# Fitting a nanobody to the helical face of YajD

How can a binder cover exposed hydrophobic side chains while satisfying the polar groups beside them? This site on YajD, a putative HNH nuclease from Bacillaceae, poses that problem: leucine and methionine lie among arginines and amides, on helices and an adjoining loop. Every structure and outcome here is a computational prediction, not a measurement.

Target sequence: MPPKPLRECKVRGCRELTRDGYCPTHVDGKQQEAKYYNKHVRDKQSTSFYKSREWKQTRQLVLMRDNYLCQSCLKQNRVVPADMVHHKIELKQDWGKRLDLNNLESLCNSCHNKVHGKRGS

Starting nanobody: QVQLQESGGGLVQAGGSLRLSCAASGYTSGAAVTGWYRQAPGKEREFVAAINTWGQTEYADSVKGRFTISRDNAKNTVYLQMNSLKPEDTAVYYCAAIAEVRGLVYHYWGQGTQVTVSS

Predicted starting complex, target first:
Amino acid sequence: MPPKPLRECKVRGCRELTRDGYCPTHVDGKQQEAKYYNKHVRDKQSTSFYKSREWKQTRQLVLMRDNYLCQSCLKQNRVVPADMVHHKIELKQDWGKRLDLNNLESLCNSCHNKVHGKRGS
Amino acid sequence: QVQLQESGGGLVQAGGSLRLSCAASGYTSGAAVTGWYRQAPGKEREFVAAINTWGQTEYADSVKGRFTISRDNAKNTVYLQMNSLKPEDTAVYYCAAIAEVRGLVYHYWGQGTQVTVSS
């Protein structure tokens, strides 16, 4: 195979030449490119999963198991309707647990927001 | 060990009725959800009906108004009353349950009972 041609580094504004997409100063660009592709694949997978029949059926079973009540509120002796079904371990952390009944619980929006509440909206 | 036993299946003419029973044993505190699924030849298993501990029910659209799920807690048994039966209701009917055993939630299945609805 012929050697790859010298081309400008892919970093905007960098004029250094390289055969490998990124010059030695910006070699992290290969890592950043890989991270971008992996994130995009995971985002599409998650979107497809939440539309799936398997998810919709499992979600309904979990709601029925939990008597349509927020489980966090119930532990505090409050009877509050559930708004959604929450993954204890996120899809991106462990895809194999996406339909695991032990990884799923019904929550109200308020309790769900507290689980993600470090962002403070 | 959780065991589910279906009964009440059989042959019935269109427009007729059957009542399926699902007797359960081996739960620590009973099933959180018990229900019925069915599978016709060449088709995927599909949801039919379910009931939870509070008596809330869900039905597939295809059986609403014709099928009624109920439970008898004293007998640990769930019933599916099937009225106005149609040939397309022909399938193997499986009892299924979601129950907690030693702190973990499991999905249990019965062996199935055949329901055949003739024209």

Numbering is sequential along each chain, with no antibody scheme. The nanobody's CDR1 loop rests on target M64 and R65, CDR2 reaches from target Q60 to the N67–L69 loop, and CDR3 covers target L61, R65, L101 and N102. All substitutions are in the nanobody, and each variant is compared with the baseline, the best design so far.

## 1. What happens with V33Y and I98L?

Result: The variant ranks worse. In the baseline, V33 in CDR1 lies against target M64 and R65, and I98 in CDR3 against target L61, R65 and L101. No reliable pose emerges, so crowding by tyrosine is only a possible explanation.

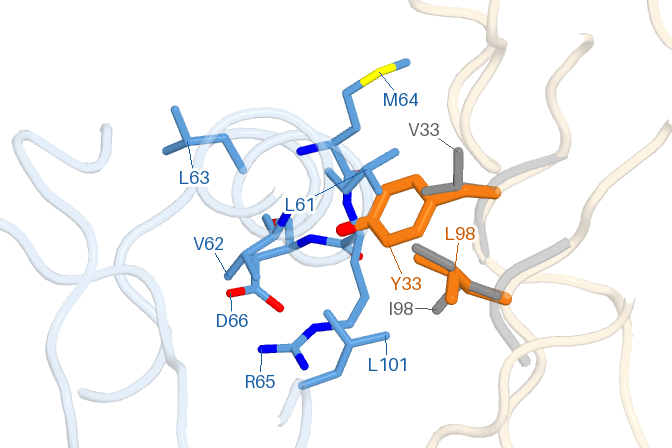
V33Y and I98L are overlaid on the baseline pose near target L61, M64, R65 and L101, with old side chains gray, new ones orange and target residues blue. Here and below, any dashes link polar atoms that lie close in one sampled model; a bond that most other predictions lack is treated as absent in the text.

## 2. How do V33W and W54L fare?

Result: This pair ranks worse. Tryptophan adds bulk where V33 meets target M64 and R65, while leucine removes the CDR2 ring resting on target N67 and L69. The new contacts cannot be predicted with confidence.

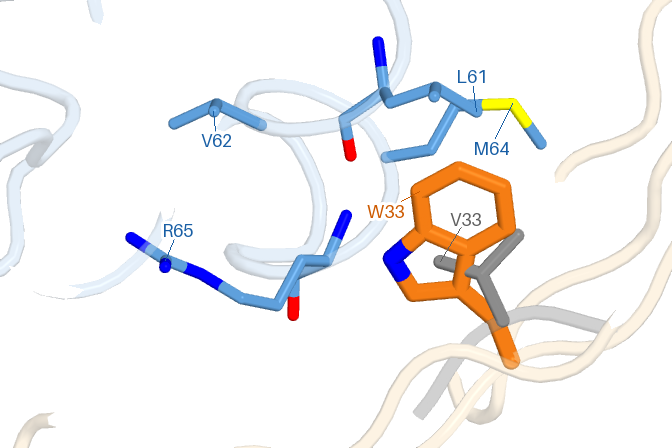
V33W is overlaid on the baseline pose beside target M64 and R65.

## 3. What do A50D and L104F do?

Result: They rank worse. A50 in CDR2 touches target M64, whereas L104 in CDR3 only grazes target N102. Burying a carboxylate against methionine may be costly, though the variant's placement is uncertain.

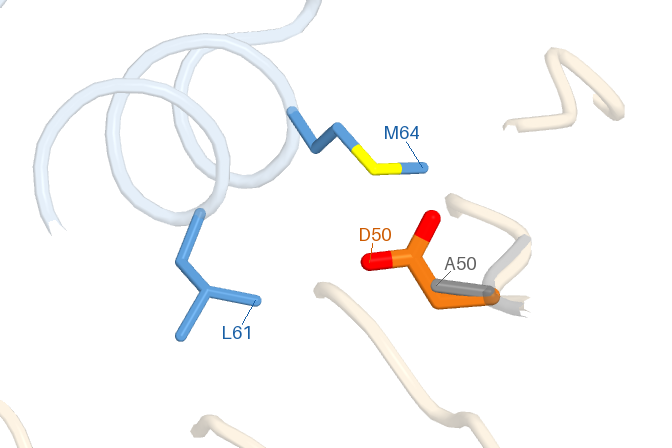
A50D appears on the baseline pose near target L61 and M64.

## 4. Where do A50V and E58R rank?

Result: Worse than the baseline. Both CDR2 positions contact target M64, and E58 hydrogen-bonds to target Q60 and Y68. The substitutions add bulk and reverse a charge, but there is no dependable pose to show which matters.

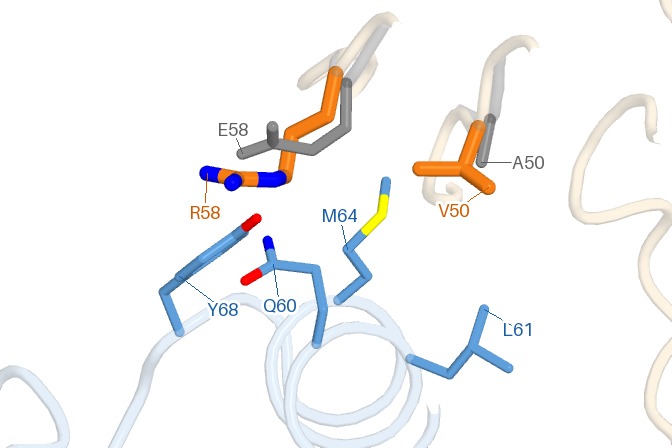
E58R and A50V are superimposed on the baseline pose near target Q60, M64 and Y68.

## 5. What follows from V33Q and V105S?

Result: The design ranks worse, with no trustworthy pose. Polar groups replace the valines that cover target M64 and R65 from CDR1, and target L101 and N102 from CDR3. Lost hydrophobic contact is a plausible cause.

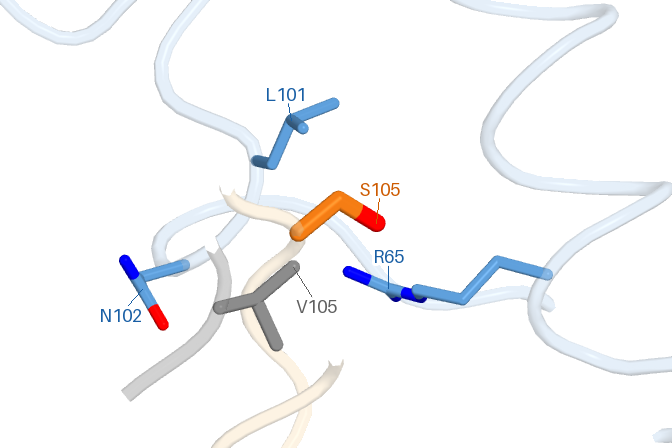
V105S is laid onto the baseline pose beside target R65, L101 and N102.

## 6. How do W54E and I98L compare?

Result: The combination ranks worse, and its pose is unresolved. Glutamate replaces the ring against target N67 and L69. Leucine keeps the volume of I98 but moves its branch, which could alter the fit among target L61, R65 and L101.

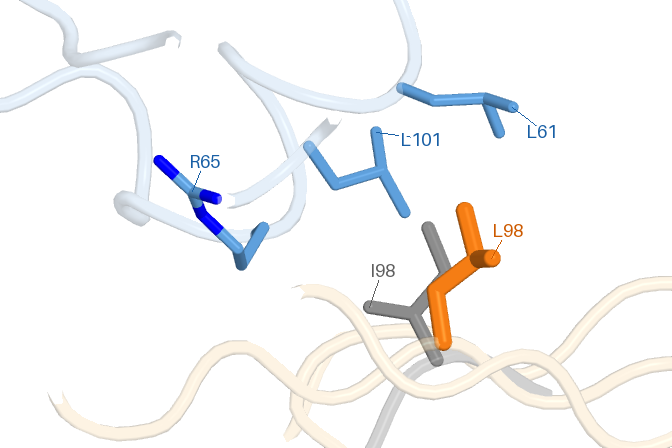
I98L is overlaid on the baseline pose among target L61, R65 and L101.

## 7. What about W54T and V105L?

Result: This variant also ranks worse. Threonine offers less surface than tryptophan to target N67 and L69, while leucine lengthens the side chain facing target L101 and N102. Without reliable new contacts, the cause stays open.

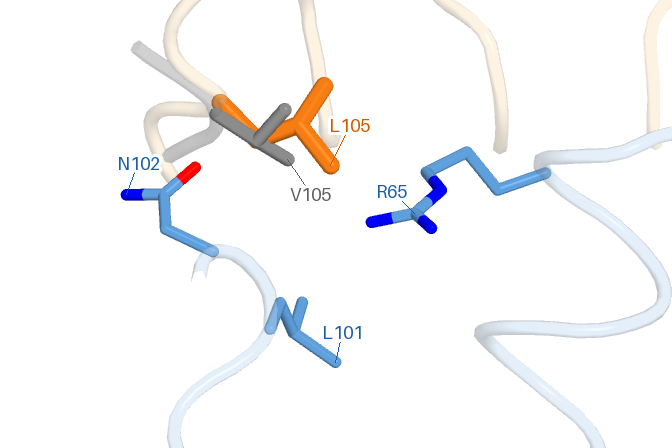
V105L is shown with target R65, L101 and N102.

## 8. What comes of A50M and I98W?

Result: A worse ranking. Both side chains grow at positions already touching the target, A50 at M64 and I98 at L61, R65 and L101. Overfilling is a reasonable inference, although the model cannot place this variant confidently.

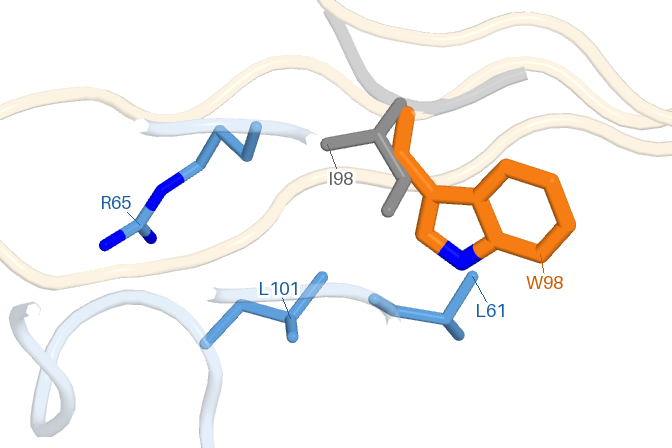
I98W is superimposed on the baseline pose near target L61, R65 and L101.

## 9. How do W54R and H107M fare?

Result: The variant ranks better, and both substitutions enter the baseline. R54 keeps the contact with target N67 but gives up L69. In CDR3, H107 skims target L61 and L101, and M107 skims only L61. Arginine may suit a partly exposed position, but these contacts do not explain the gain or assign it to either change.

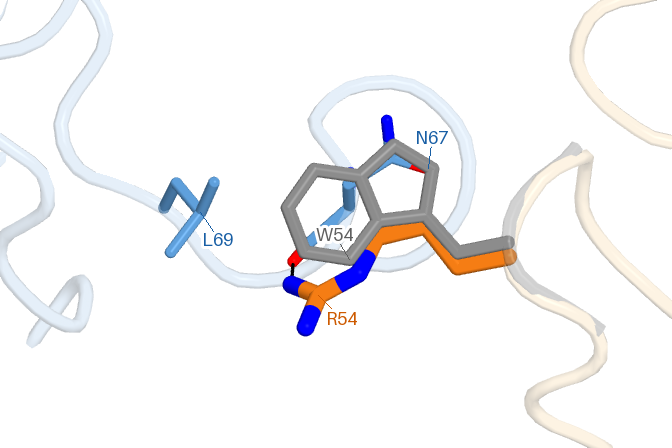
W54R is shown beside target N67 and L69.

## 10. What happens with E58V and V105W?

Result: This pair ranks far better and is carried forward. V58 loses glutamate's hydrogen bonds to target Q60 and Y68 but stays against Q60 and M64. W105 retains valine's contact with target L101 and backbone hydrogen bond to N102, and adds packing against target R65 and N102. Nanobody L104 now meets target N102, while nanobody A50 leaves target M64.

The broad indole plausibly covers the arginine and leucine together, and valine may suit methionine better than a charged group does. Neither substitution is tested alone.

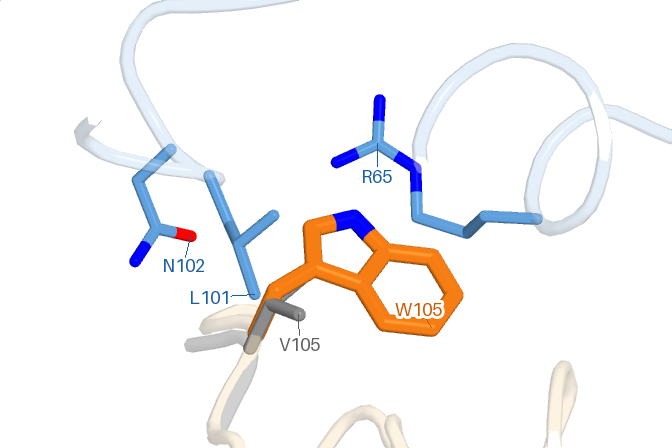
V105W is shown with target R65, L101 and N102.

## 11. What do V33Q and N52F do?

Result: They rank far worse, leaving no credible pose. N52 in CDR2 hydrogen-bonds to target N67 and the backbone of target M64, which a phenylalanine side chain cannot do. Glutamine also puts a polar group where V33 covers target M64 and R65.

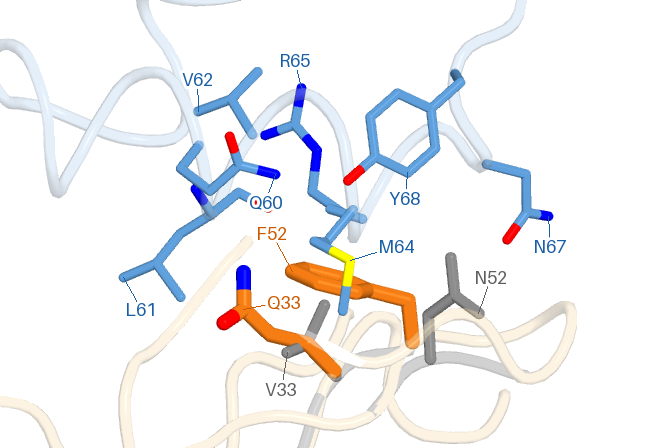
N52F and V33Q are overlaid on the baseline pose near target M64, R65 and N67.

## 12. Where do I98W and L104T rank?

Result: Far worse than the baseline. W98 keeps isoleucine's partners, target L61, R65 and L101, and adds V62. However, T104 only brushes target N102, where leucine packed, and nanobody N52 loses its hydrogen bond to target N67. The larger ring may gain its contact by disturbing the fit elsewhere.

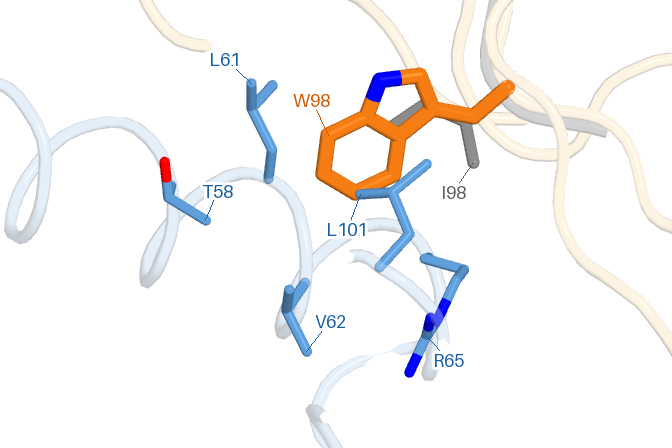
I98W is shown among target L61, V62, R65 and L101.

## 13. What follows from I98V and M107F?

Result: The design ranks worse. V98 still reaches target L61, R65 and L101. F107 turns a glancing touch on target L61 into packing, and nanobody V33 also gains L61. These contacts do not account for the decline, though valine may fill the space less completely.

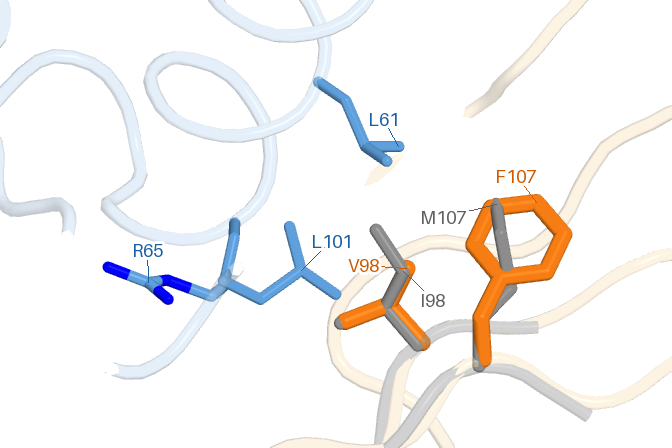
I98V and M107F appear with target L61, R65 and L101.

## 14. How do N52D and Y106N compare?

Result: This variant ranks worse. D52 stays against target M64 but loses the hydrogen bonds to that residue's backbone and to target N67, probably because aspartate lacks asparagine's donor group. Position 106 in CDR3 only grazes target L101 either way. Nanobody A50 regains target M64, while nanobody L104 loses its packing against target N102.

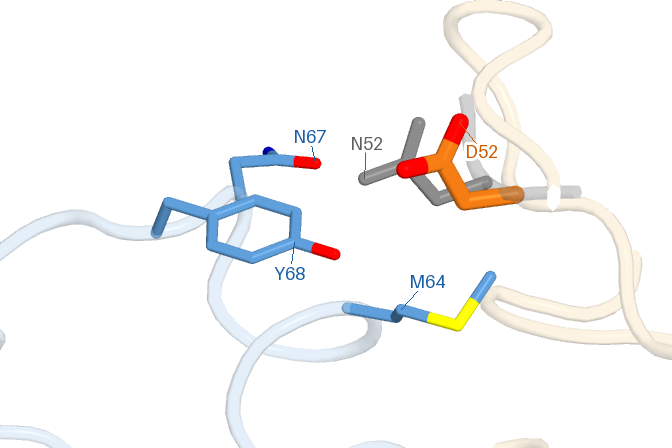
N52D is shown beside target M64, N67 and Y68.

## 15. What comes of V58W and W105Q?

Result: The pair ranks far worse. W58 keeps target M64 but trades Q60 for Y68. Q105 holds target L101 and the backbone bond to N102, and hydrogen-bonds to target R65, but loses the indole's packing against R65 and N102.

Nanobody V33 and N52 stop packing against target M64, and nanobody Q56 leaves target Y68. Nanobody V33 and framework Y37 now meet target L61, with Y37 also bonding to target Q60. This suggests a shifted interface whose gains do not repay its losses.

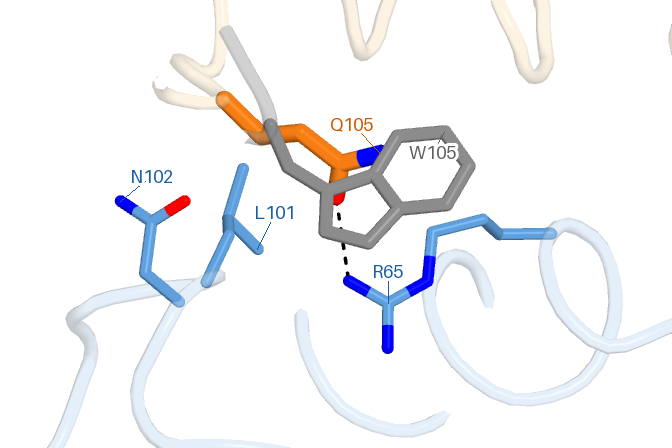
W105Q is shown with target R65, L101 and N102.

## 16. What about V58L and L104Y?

Result: It ranks about the same, so the baseline stays. Like valine, L58 lies against target Q60 and M64, suggesting that either aliphatic residue fits. Y104 only skims target N102, where leucine packed. Nanobody W105 also loses packing there, and nanobody N52 loses its bond to target N67, without an evident net cost.

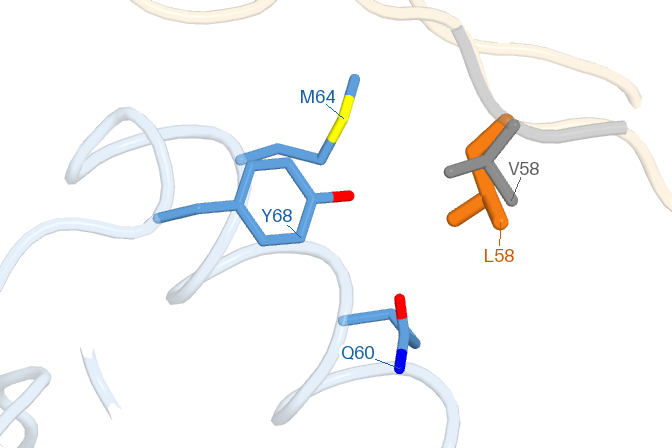
V58L appears near target Q60, M64 and Y68.

## What this target asks of a binder

The best design is variant 10, which carries W54R, E58V, V105W and H107M. It ranks far better than the start, and its interface is confidently predicted.

Final sequence: QVQLQESGGGLVQAGGSLRLSCAASGYTSGAAVTGWYRQAPGKEREFVAAINTRGQTVYADSVKGRFTISRDNAKNTVYLQMNSLKPEDTAVYYCAAIAEVRGLWYMYWGQGTQVTVSS

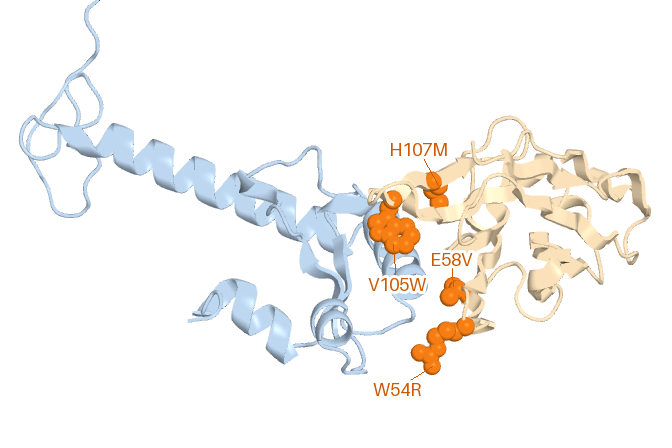
The final complex shows the target in pale blue and the nanobody in pale orange, with side chains changed from the start as orange spheres.

The predictions favor closely fitted hydrophobic cover for the target's helices. On the nanobody, that means compact V33 against target M64 and R65, I98 among target L61, R65 and L101, and valine or leucine at 58 against target Q60 and M64. A broad ring is favored at 105, spanning target R65, L101 and N102 while the backbone bonds to N102.

Beside the target's loop, the models favor a neutral amide at nanobody position 52, bonded to the backbone of target M64, and they accept arginine at 54. They disfavor variants with bulky or polar residues at 33, anything larger than alanine at 50, a reshaped side chain at 98, or arginine or tryptophan at 58. Because the substitutions come in pairs, each single-position preference remains an inference.